# Nanobody mutations against a STAS-like domain-containing protein from Morganellaceae

Target: MDYVIKLADFTKTPMGRFISDSKSNSGEAFREEVIIPALNANNSIIINLDDVKFAIGSSFLEESIGGLIRLKGFTEEDIRKRIKIESSNEIYKLLIDKYIKIAEGIRVNKKGSE

Starting nanobody, numbered sequentially along the chain: QVQLQESGGGLVQPGGSLTLSCAASGYTGGIPIMGWFRQAPGKENEGVAAISPDGSKTTYADSVKGRFTISRDNAKDTVYLRMNSLKPEDTAIYYCASVEESFARNRNIFYWGQGTQVTVSS

In silico complex, binder last:
Amino acid sequence: MDYVIKLADFTKTPMGRFISDSKSNSGEAFREEVIIPALNANNSIIINLDDVKFAIGSSFLEESIGGLIRLKGFTEEDIRKRIKIESSNEIYKLLIDKYIKIAEGIRVNKKGSE
Amino acid sequence: QVQLQESGGGLVQPGGSLTLSCAASGYTGGIPIMGWFRQAPGKENEGVAAISPDGSKTTYADSVKGRFTISRDNAKDTVYLRMNSLKPEDTAIYYCASVEESFARNRNIFYWGQGTQVTVSS
Repeated sequence: MDYVIKLADFTKTPMGRFISDSKSNSGEAFREEVIIPALNANNSIIINLDDVKFAIGSSFLEESIGGLIRLKGFTEEDIRKRIKIESSNEIYKLLIDKYIKIAEGIRVNKKGSE
Repeated sequence: QVQLQESGGGLVQPGGSLTLSCAASGYTGGIPIMGWFRQAPGKENEGVAAISPDGSKTTYADSVKGRFTISRDNAKDTVYLRMNSLKPEDTAIYYCASVEESFARNRNIFYWGQGTQVTVSS
């Protein structure tokens, strides 16, 4: 019973990081307006990355997925259980894996410094 | 400049095996994530496999899981694709690719090799 988000339905040009850079093309907007509402309504979701016009920006990927861990209270375990990435480009799966690991490291280090 | 050169393609019978190689050069930063893609006649380019810089993480398209293995030898700057149990459906031009992350430009920049032909036929 997986709810599917298509990145291409949100934007064809996923190249911004913050809403202040581009409301309609930013990873922040995708996280806040699409991903989080979908996670609130579903136990698990699929995010399909296909059919965008240009290569997906590095800051877009990090802010949209990594930002869930850094800013929105999710853990790496939460993300891996609740979000599946679909893409015809296998490299994006490894990029996202990398960003999840980095964000989790930041989250854990912050707790250790408190 | 980043340069990628594939080799090892050829003609093979169904059920056969091949190993593709991708020699990489021109990186000025860290070792990149790399992958293999393929394009069959009249079809879109599709991802086959990808491998992390240290080789510890791999991912595969569902159509090749259990049959193909991606690996890398960073001392030789080379990525491999071992293809076993080849099927006619695996016939395609196989391309090596790497990605350069540019947070300053907010882009992922992809570099592609020229491709190597794999033909699986009786």

All structures and binding changes here are computed predictions, not laboratory measurements.

## S102K and F103L

Q: In the nanobody's CDR3, Ser102's backbone hydrogen-bonds to target Ser58, and Phe103 packs against target Ser58, Ser59 and Tyr99. What do lysine and leucine do here?

A: Predicted binding is reduced, so the starting design remains the running best. Neither new residue keeps a steady contact, and leucine may be too small to replace the ring.

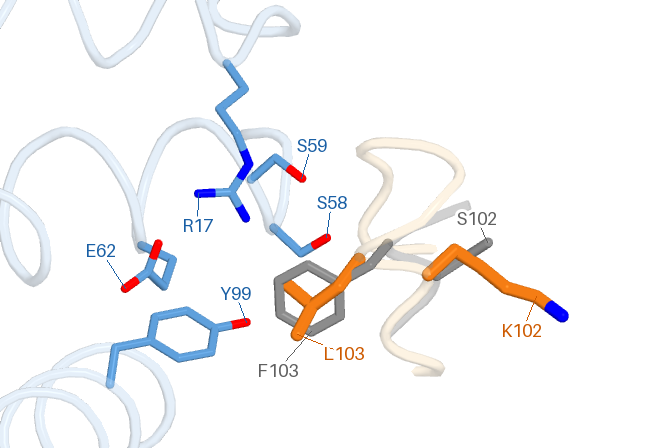
S102K and F103L near target Ser58, Ser59 and Tyr99, with old side chains gray, new ones orange and target residues blue. Only one of the repeated predictions is pictured each time, with dashes for its possible hydrogen bonds; the description keeps to bonds found in a majority of the models.

## S102D and N106H

Q: CDR3's Asn106 hydrogen-bonds to the backbone of target Met15 and Ser59. What if it becomes histidine while Ser102, bonded to target Ser58, becomes aspartate?

A: Predicted binding is improved, and both mutations enter the running best. Asp102 keeps the backbone bond, while His106 packs and hydrogen-bonds at target Ser59. These contacts do not clearly explain the gain.

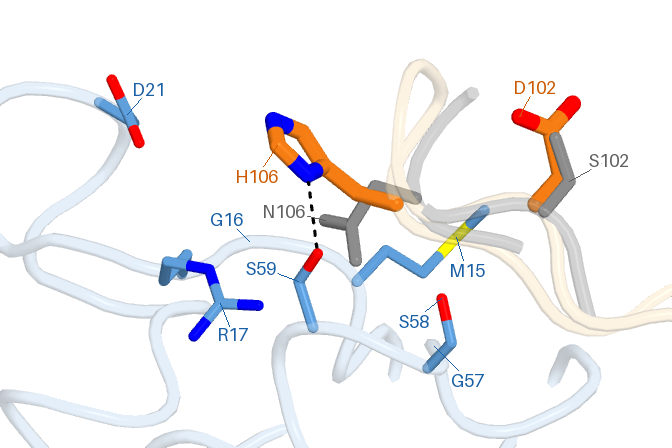
S102D and N106H near target Met15, Ser58 and Ser59.

## M34I and E101F

Q: CDR1's Met34 grazes target Ile91. CDR3's Glu101 packs on target Leu95, salt-bridges Lys98 and hydrogen-bonds to Tyr99. Can isoleucine and phenylalanine substitute?

A: The variant is far less likely to bind, by the model, and is dropped. No reliable pose emerges. Phenylalanine cannot make glutamate's polar links, a plausible cause.

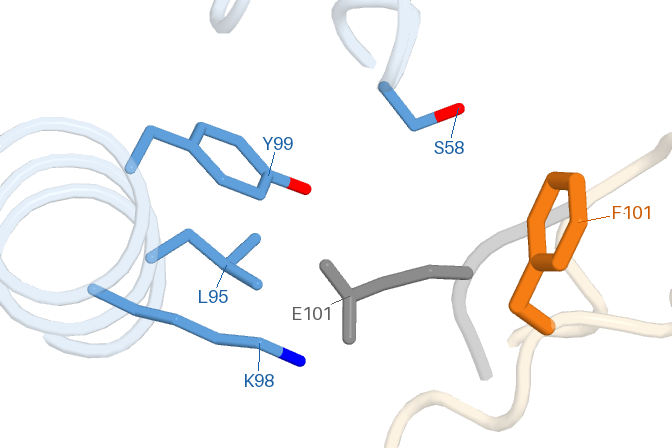
E101F overlaid on the earlier pose, near target Leu95, Lys98 and Tyr99.

## I33V and R107S

Q: CDR1's Ile33 rests on target Ile91, Leu94 and Leu95, and CDR3's Arg107 bonds through its backbone to target Ser58. What if both shrink?

A: The pair is predicted to impair binding greatly and is rejected. The pose becomes uncertain; valine may cover the hydrophobic patch less fully.

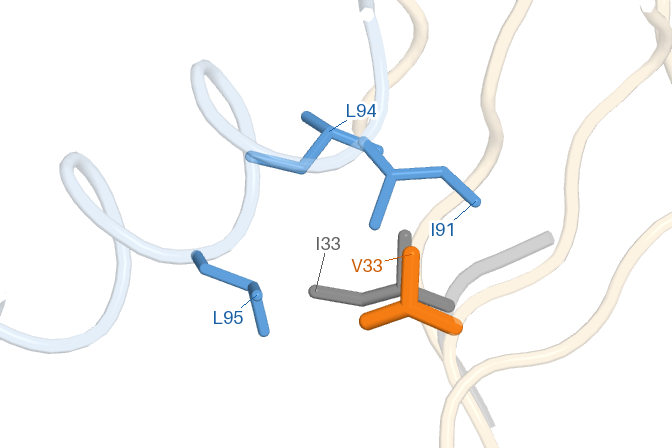
I33V near target Ile91, Leu94 and Leu95.

## A97F and D102G

Q: In CDR3, Ala97 brushes target Ile91, and Asp102's backbone bonds to target Ser58. How do phenylalanine and glycine fare?

A: Predicted binding is sharply reduced, leaving the running best unchanged. The model finds no convincing pose. Phenylalanine may crowd the nanobody, or glycine may loosen the loop.

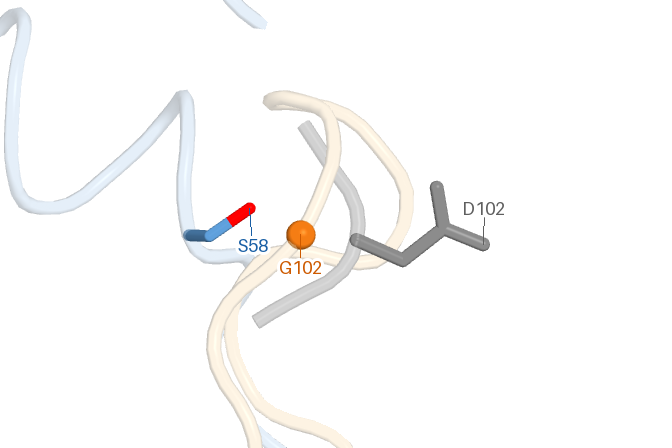
D102G overlaid on the earlier pose, near target Ser58.

## K57R and R107E

Q: CDR2's Lys57 salt-bridges target Asp97, packs on Leu94 and lies near Arg80. What if it becomes arginine while Arg107, backbone-bonded to target Ser58, becomes glutamate?

A: The variant is more likely to bind, by the model, and becomes the running best. Arg57 keeps the salt bridge, despite nearby target Arg80 and Lys101, and Glu107 keeps the backbone bond. With so little new contact, the cause is unclear.

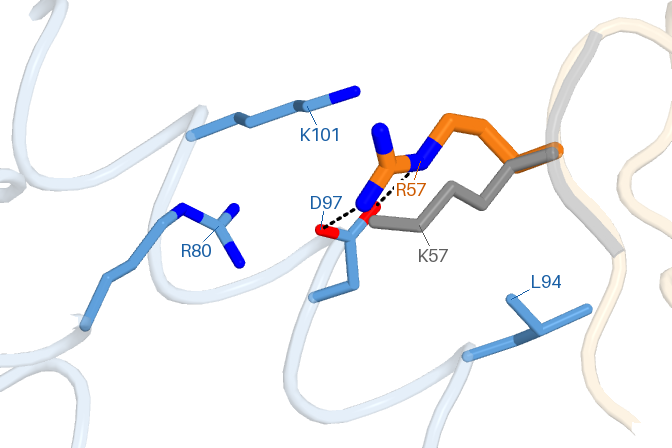
K57R near target Arg80, Leu94, Asp97 and Lys101.

## E101Q, F103Y and N108Y

Q: In CDR3, Glu101 pairs with target Lys98, Phe103 packs on target Ser58, Ser59 and Tyr99, and Asn108 hydrogen-bonds to target Ile56's backbone. What do glutamine and two tyrosines do?

A: They are expected to hurt binding badly and are discarded. No dependable pose remains. The lost charge or the added bulk could be responsible.

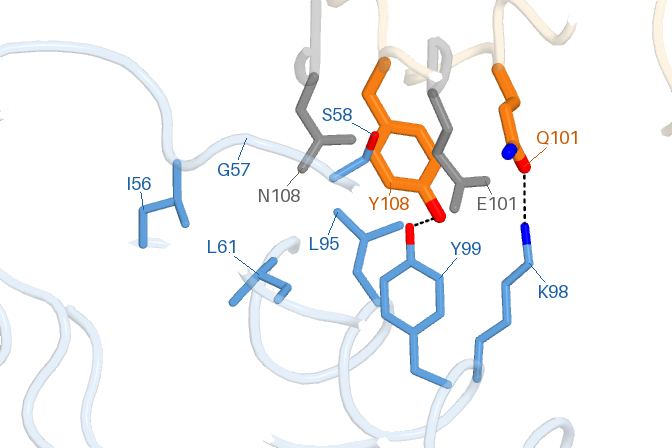
E101Q and N108Y near target Ile56, Ser58, Lys98 and Tyr99.

## R57K and H106T

Q: The nanobody's Arg57 salt-bridges target Asp97, and its His106 hydrogen-bonds to target Ser59. What follows from lysine and threonine?

A: Predicted binding is greatly reduced, so neither is kept. Thr106 still packs on target Ser59, but both links disappear, as does Asp102's bond to target Ser58. These polar losses probably contribute.

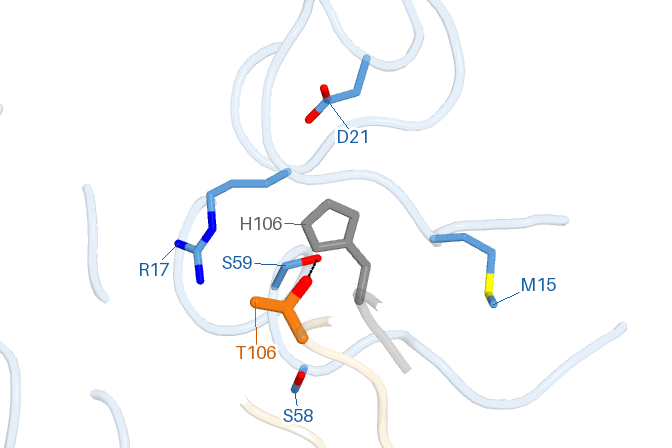
H106T near target Met15, Ser58 and Ser59.

## H106N and I109K

Q: In CDR3, His106 sits against target Ser59, while Ile109 has no steady contact. What if asparagine returns and Ile109 becomes lysine?

A: The pair is predicted to impair binding and is set aside. Yet Asn106 hydrogen-bonds to the backbone of target Met15, Ser58, Ser59 and Phe60, while Lys109 makes no lasting contact. The contacts do not explain the decline.

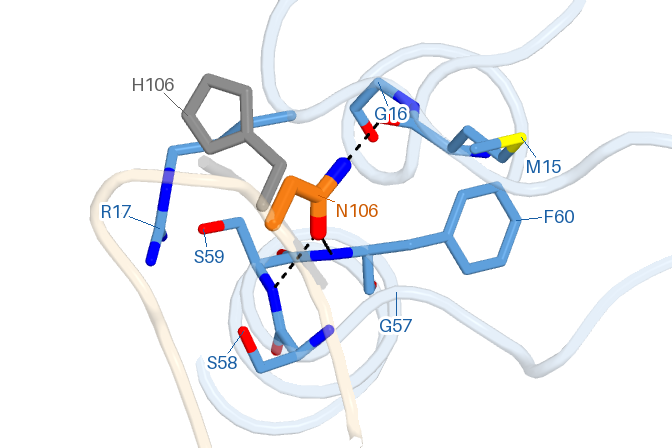
H106N near target Met15, Ser58, Ser59 and Phe60.

## I51L, N108K and F110V

Q: CDR2's Ile51 skims target Leu94. In CDR3, Asn108 bonds to target Ile56, and Phe110 packs on target Ala55, Asn89, Ile91 and Tyr92. Do leucine, lysine and valine suit these positions?

A: Binding is far less likely, by the model, and the running best stands. The pose is unresolved. Valine probably underfills the ring's site, and lysine may fit poorly where asparagine bonded.

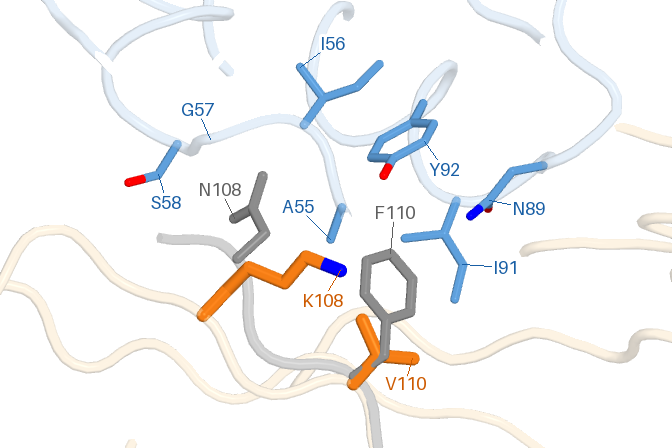
N108K and F110V overlaid on the earlier pose, near target Ile56, Ile91 and Tyr92.

## I51L and N108L

Q: The nanobody's Ile51 lightly touches target Leu94, and its Asn108 bonds to target Ile56's backbone. What if both become leucine?

A: This is expected to hurt binding and is not kept. Leu51 still grazes target Leu94, while Leu108 packs on target Ser58, Tyr92 and Leu95. That packing seems not to repay the lost hydrogen bond.

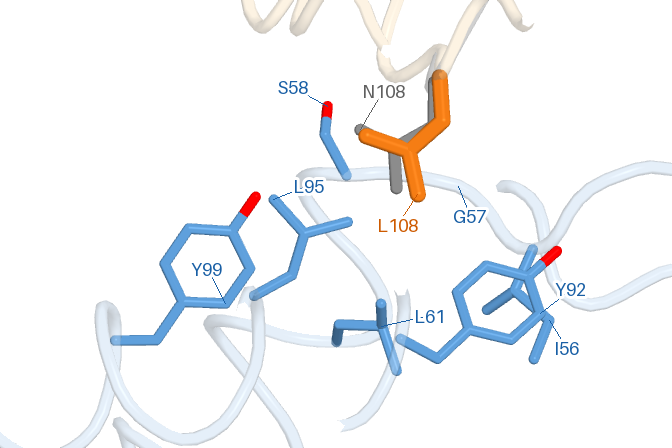
N108L near target Ile56, Ser58, Tyr92 and Leu95.

## F103L and I109K

Q: CDR3's Phe103 lies against target Ser58, Ser59 and Tyr99, and Ile109 lacks a steady partner. How do leucine and lysine perform together?

A: Predicted binding is strongly reduced, and the variant is dropped. Leu103 reaches only target Ser58, and Lys109 has no steady contact. Losing the ring's packing is again a likely cause.

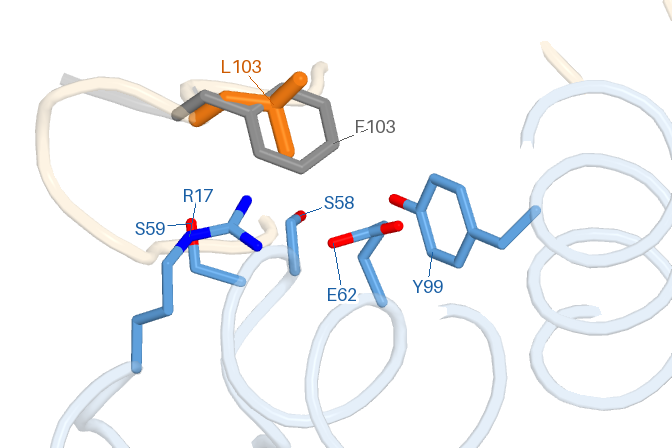
F103L near target Ser58, Ser59 and Tyr99.

## G30S, R105G and I109K

Q: CDR1's Gly30 and CDR3's Arg105 and Ile109 have no steady target contacts. What happens with serine, glycine and lysine?

A: The trio is predicted to improve binding and joins the running best. Ser30 and Lys109 still lack partners, while Gly105 brushes target Met15, Gly16 and Ser59. Asp102 now bonds backbone to backbone with target Ser58 and Ser59, though Phe103's packing on Ser59 lapses. Glycine may let the loop reseat, but no mutation is tested alone.

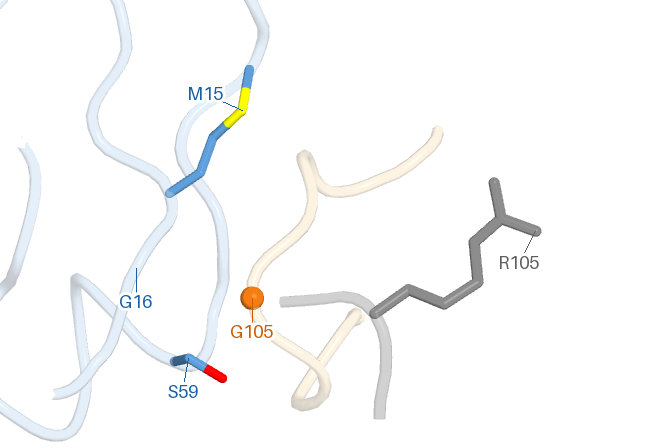
R105G near target Met15, Gly16 and Ser59, with the old binder overlaid on the new pose.

## G35L and I51T

Q: CDR1's Gly35 grazes target Ile91, and CDR2's Ile51 grazes target Leu94. What do leucine and threonine bring?

A: They are expected to hurt binding severely and are rejected. No trustworthy pose appears. Leucine may lack room, or threonine may weaken the nanobody's own packing.

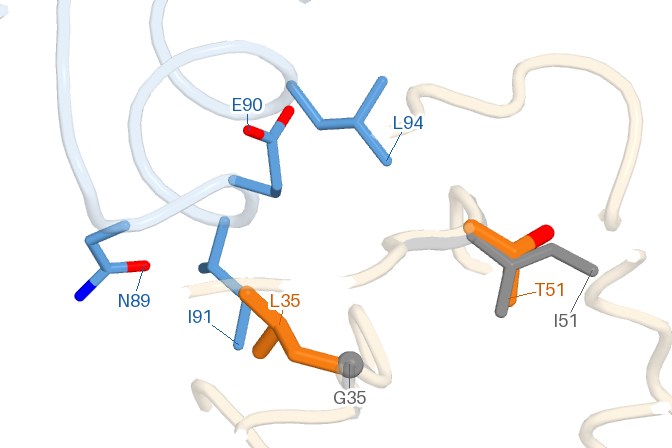
G35L and I51T overlaid on the earlier pose, near target Ile91 and Leu94.

## G105R and N108I

Q: In CDR3, Gly105 brushes target Met15, Gly16 and Ser59, while Asn108 now hydrogen-bonds to target Ile56 and Ser58. What about arginine and isoleucine?

A: Predicted binding is much reduced, so the running best holds. Arg105 has no steady contact. Ile108 packs on target Gly57, Ser58, Tyr92 and Leu95 without hydrogen bonds, and Asp102 loses its bond to target Ser58. The loop probably loses its polar anchoring.

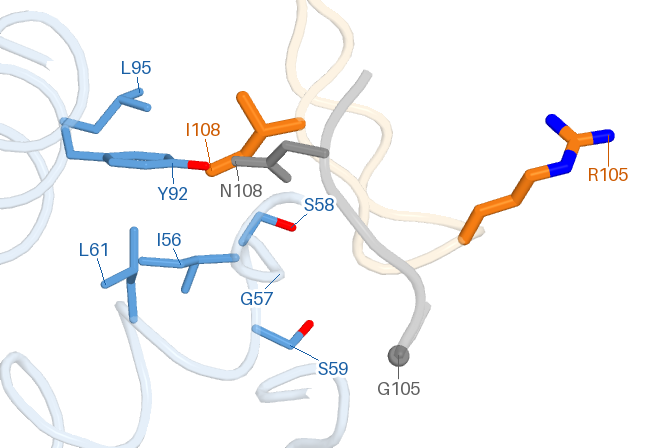
G105R and N108I near target Ile56, Ser58, Tyr92 and Leu95.

## T59Y and A97W

Q: CDR2's Thr59 hydrogen-bonds to target Glu90 and packs on Leu94, while CDR3's Ala97 skims target Ile91. What if both become aromatic?

A: The variant is much less likely to bind, by the model, and is discarded. Its pose is uncertain; either ring may be too bulky.

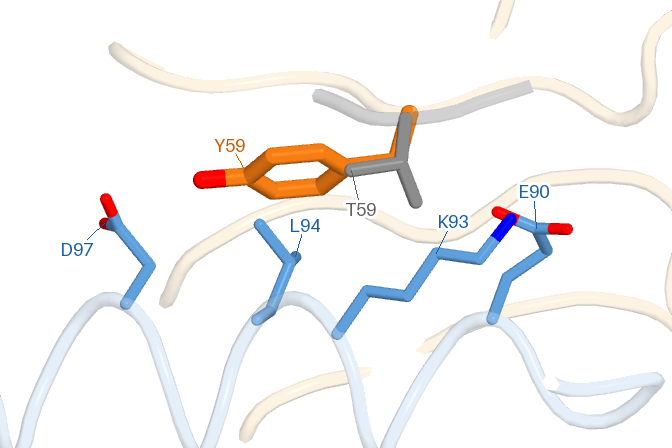
T59Y overlaid on the earlier pose, near target Glu90 and Leu94.

## The resulting design

The overall best carries G30S, K57R, S102D, R105G, N106H, R107E and I109K. Its predicted binding is greatly improved over the start, with a confidently modelled interface.

Final nanobody: QVQLQESGGGLVQPGGSLTLSCAASGYTGSIPIMGWFRQAPGKENEGVAAISPDGSRTTYADSVKGRFTISRDNAKDTVYLRMNSLKPEDTAIYYCASVEEDFAGHENKFYWGQGTQVTVSS

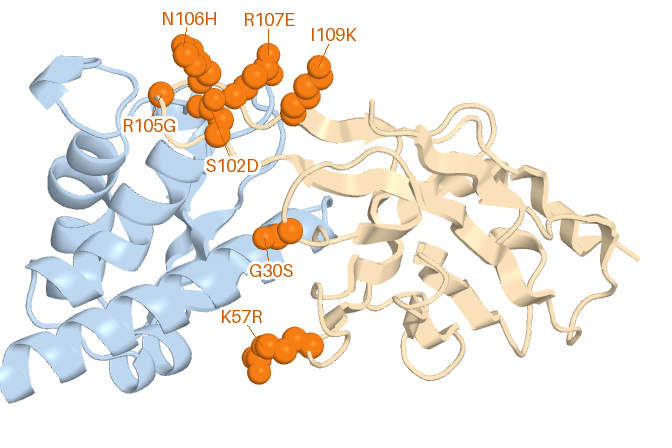
The final complex, with the target pale blue, the binder pale orange and mutated side chains as orange spheres.

## What this target wants

The predictions favor hydrophobic cover for the target helix bearing Ile91, Tyr92, Leu94 and Leu95, supplied by the nanobody's Ile33, Phe37, Ala50, Val99 and Phe110. Polar partners line the edge: nanobody Thr59 for target Glu90, Arg57 for target Asp97, and Glu101 for target Lys98 and Tyr99.

Around target Ile56 to Ser59, they favor hydrogen bonds from the nanobody's Asn108 and Asp102's backbone, with Phe103's ring against target Tyr99. Nanobody Gly105 and His106 accompany this arrangement, and Glu107 ends up against target Met15, Phe54 and Ala55.

They disfavor shrinking the nanobody's Ile33, Phe103 or Phe110, removing Glu101's charge, replacing Asn108, or adding bulk at its positions 35, 59 and 97. Every variant combines mutations, so these individual preferences remain inferences.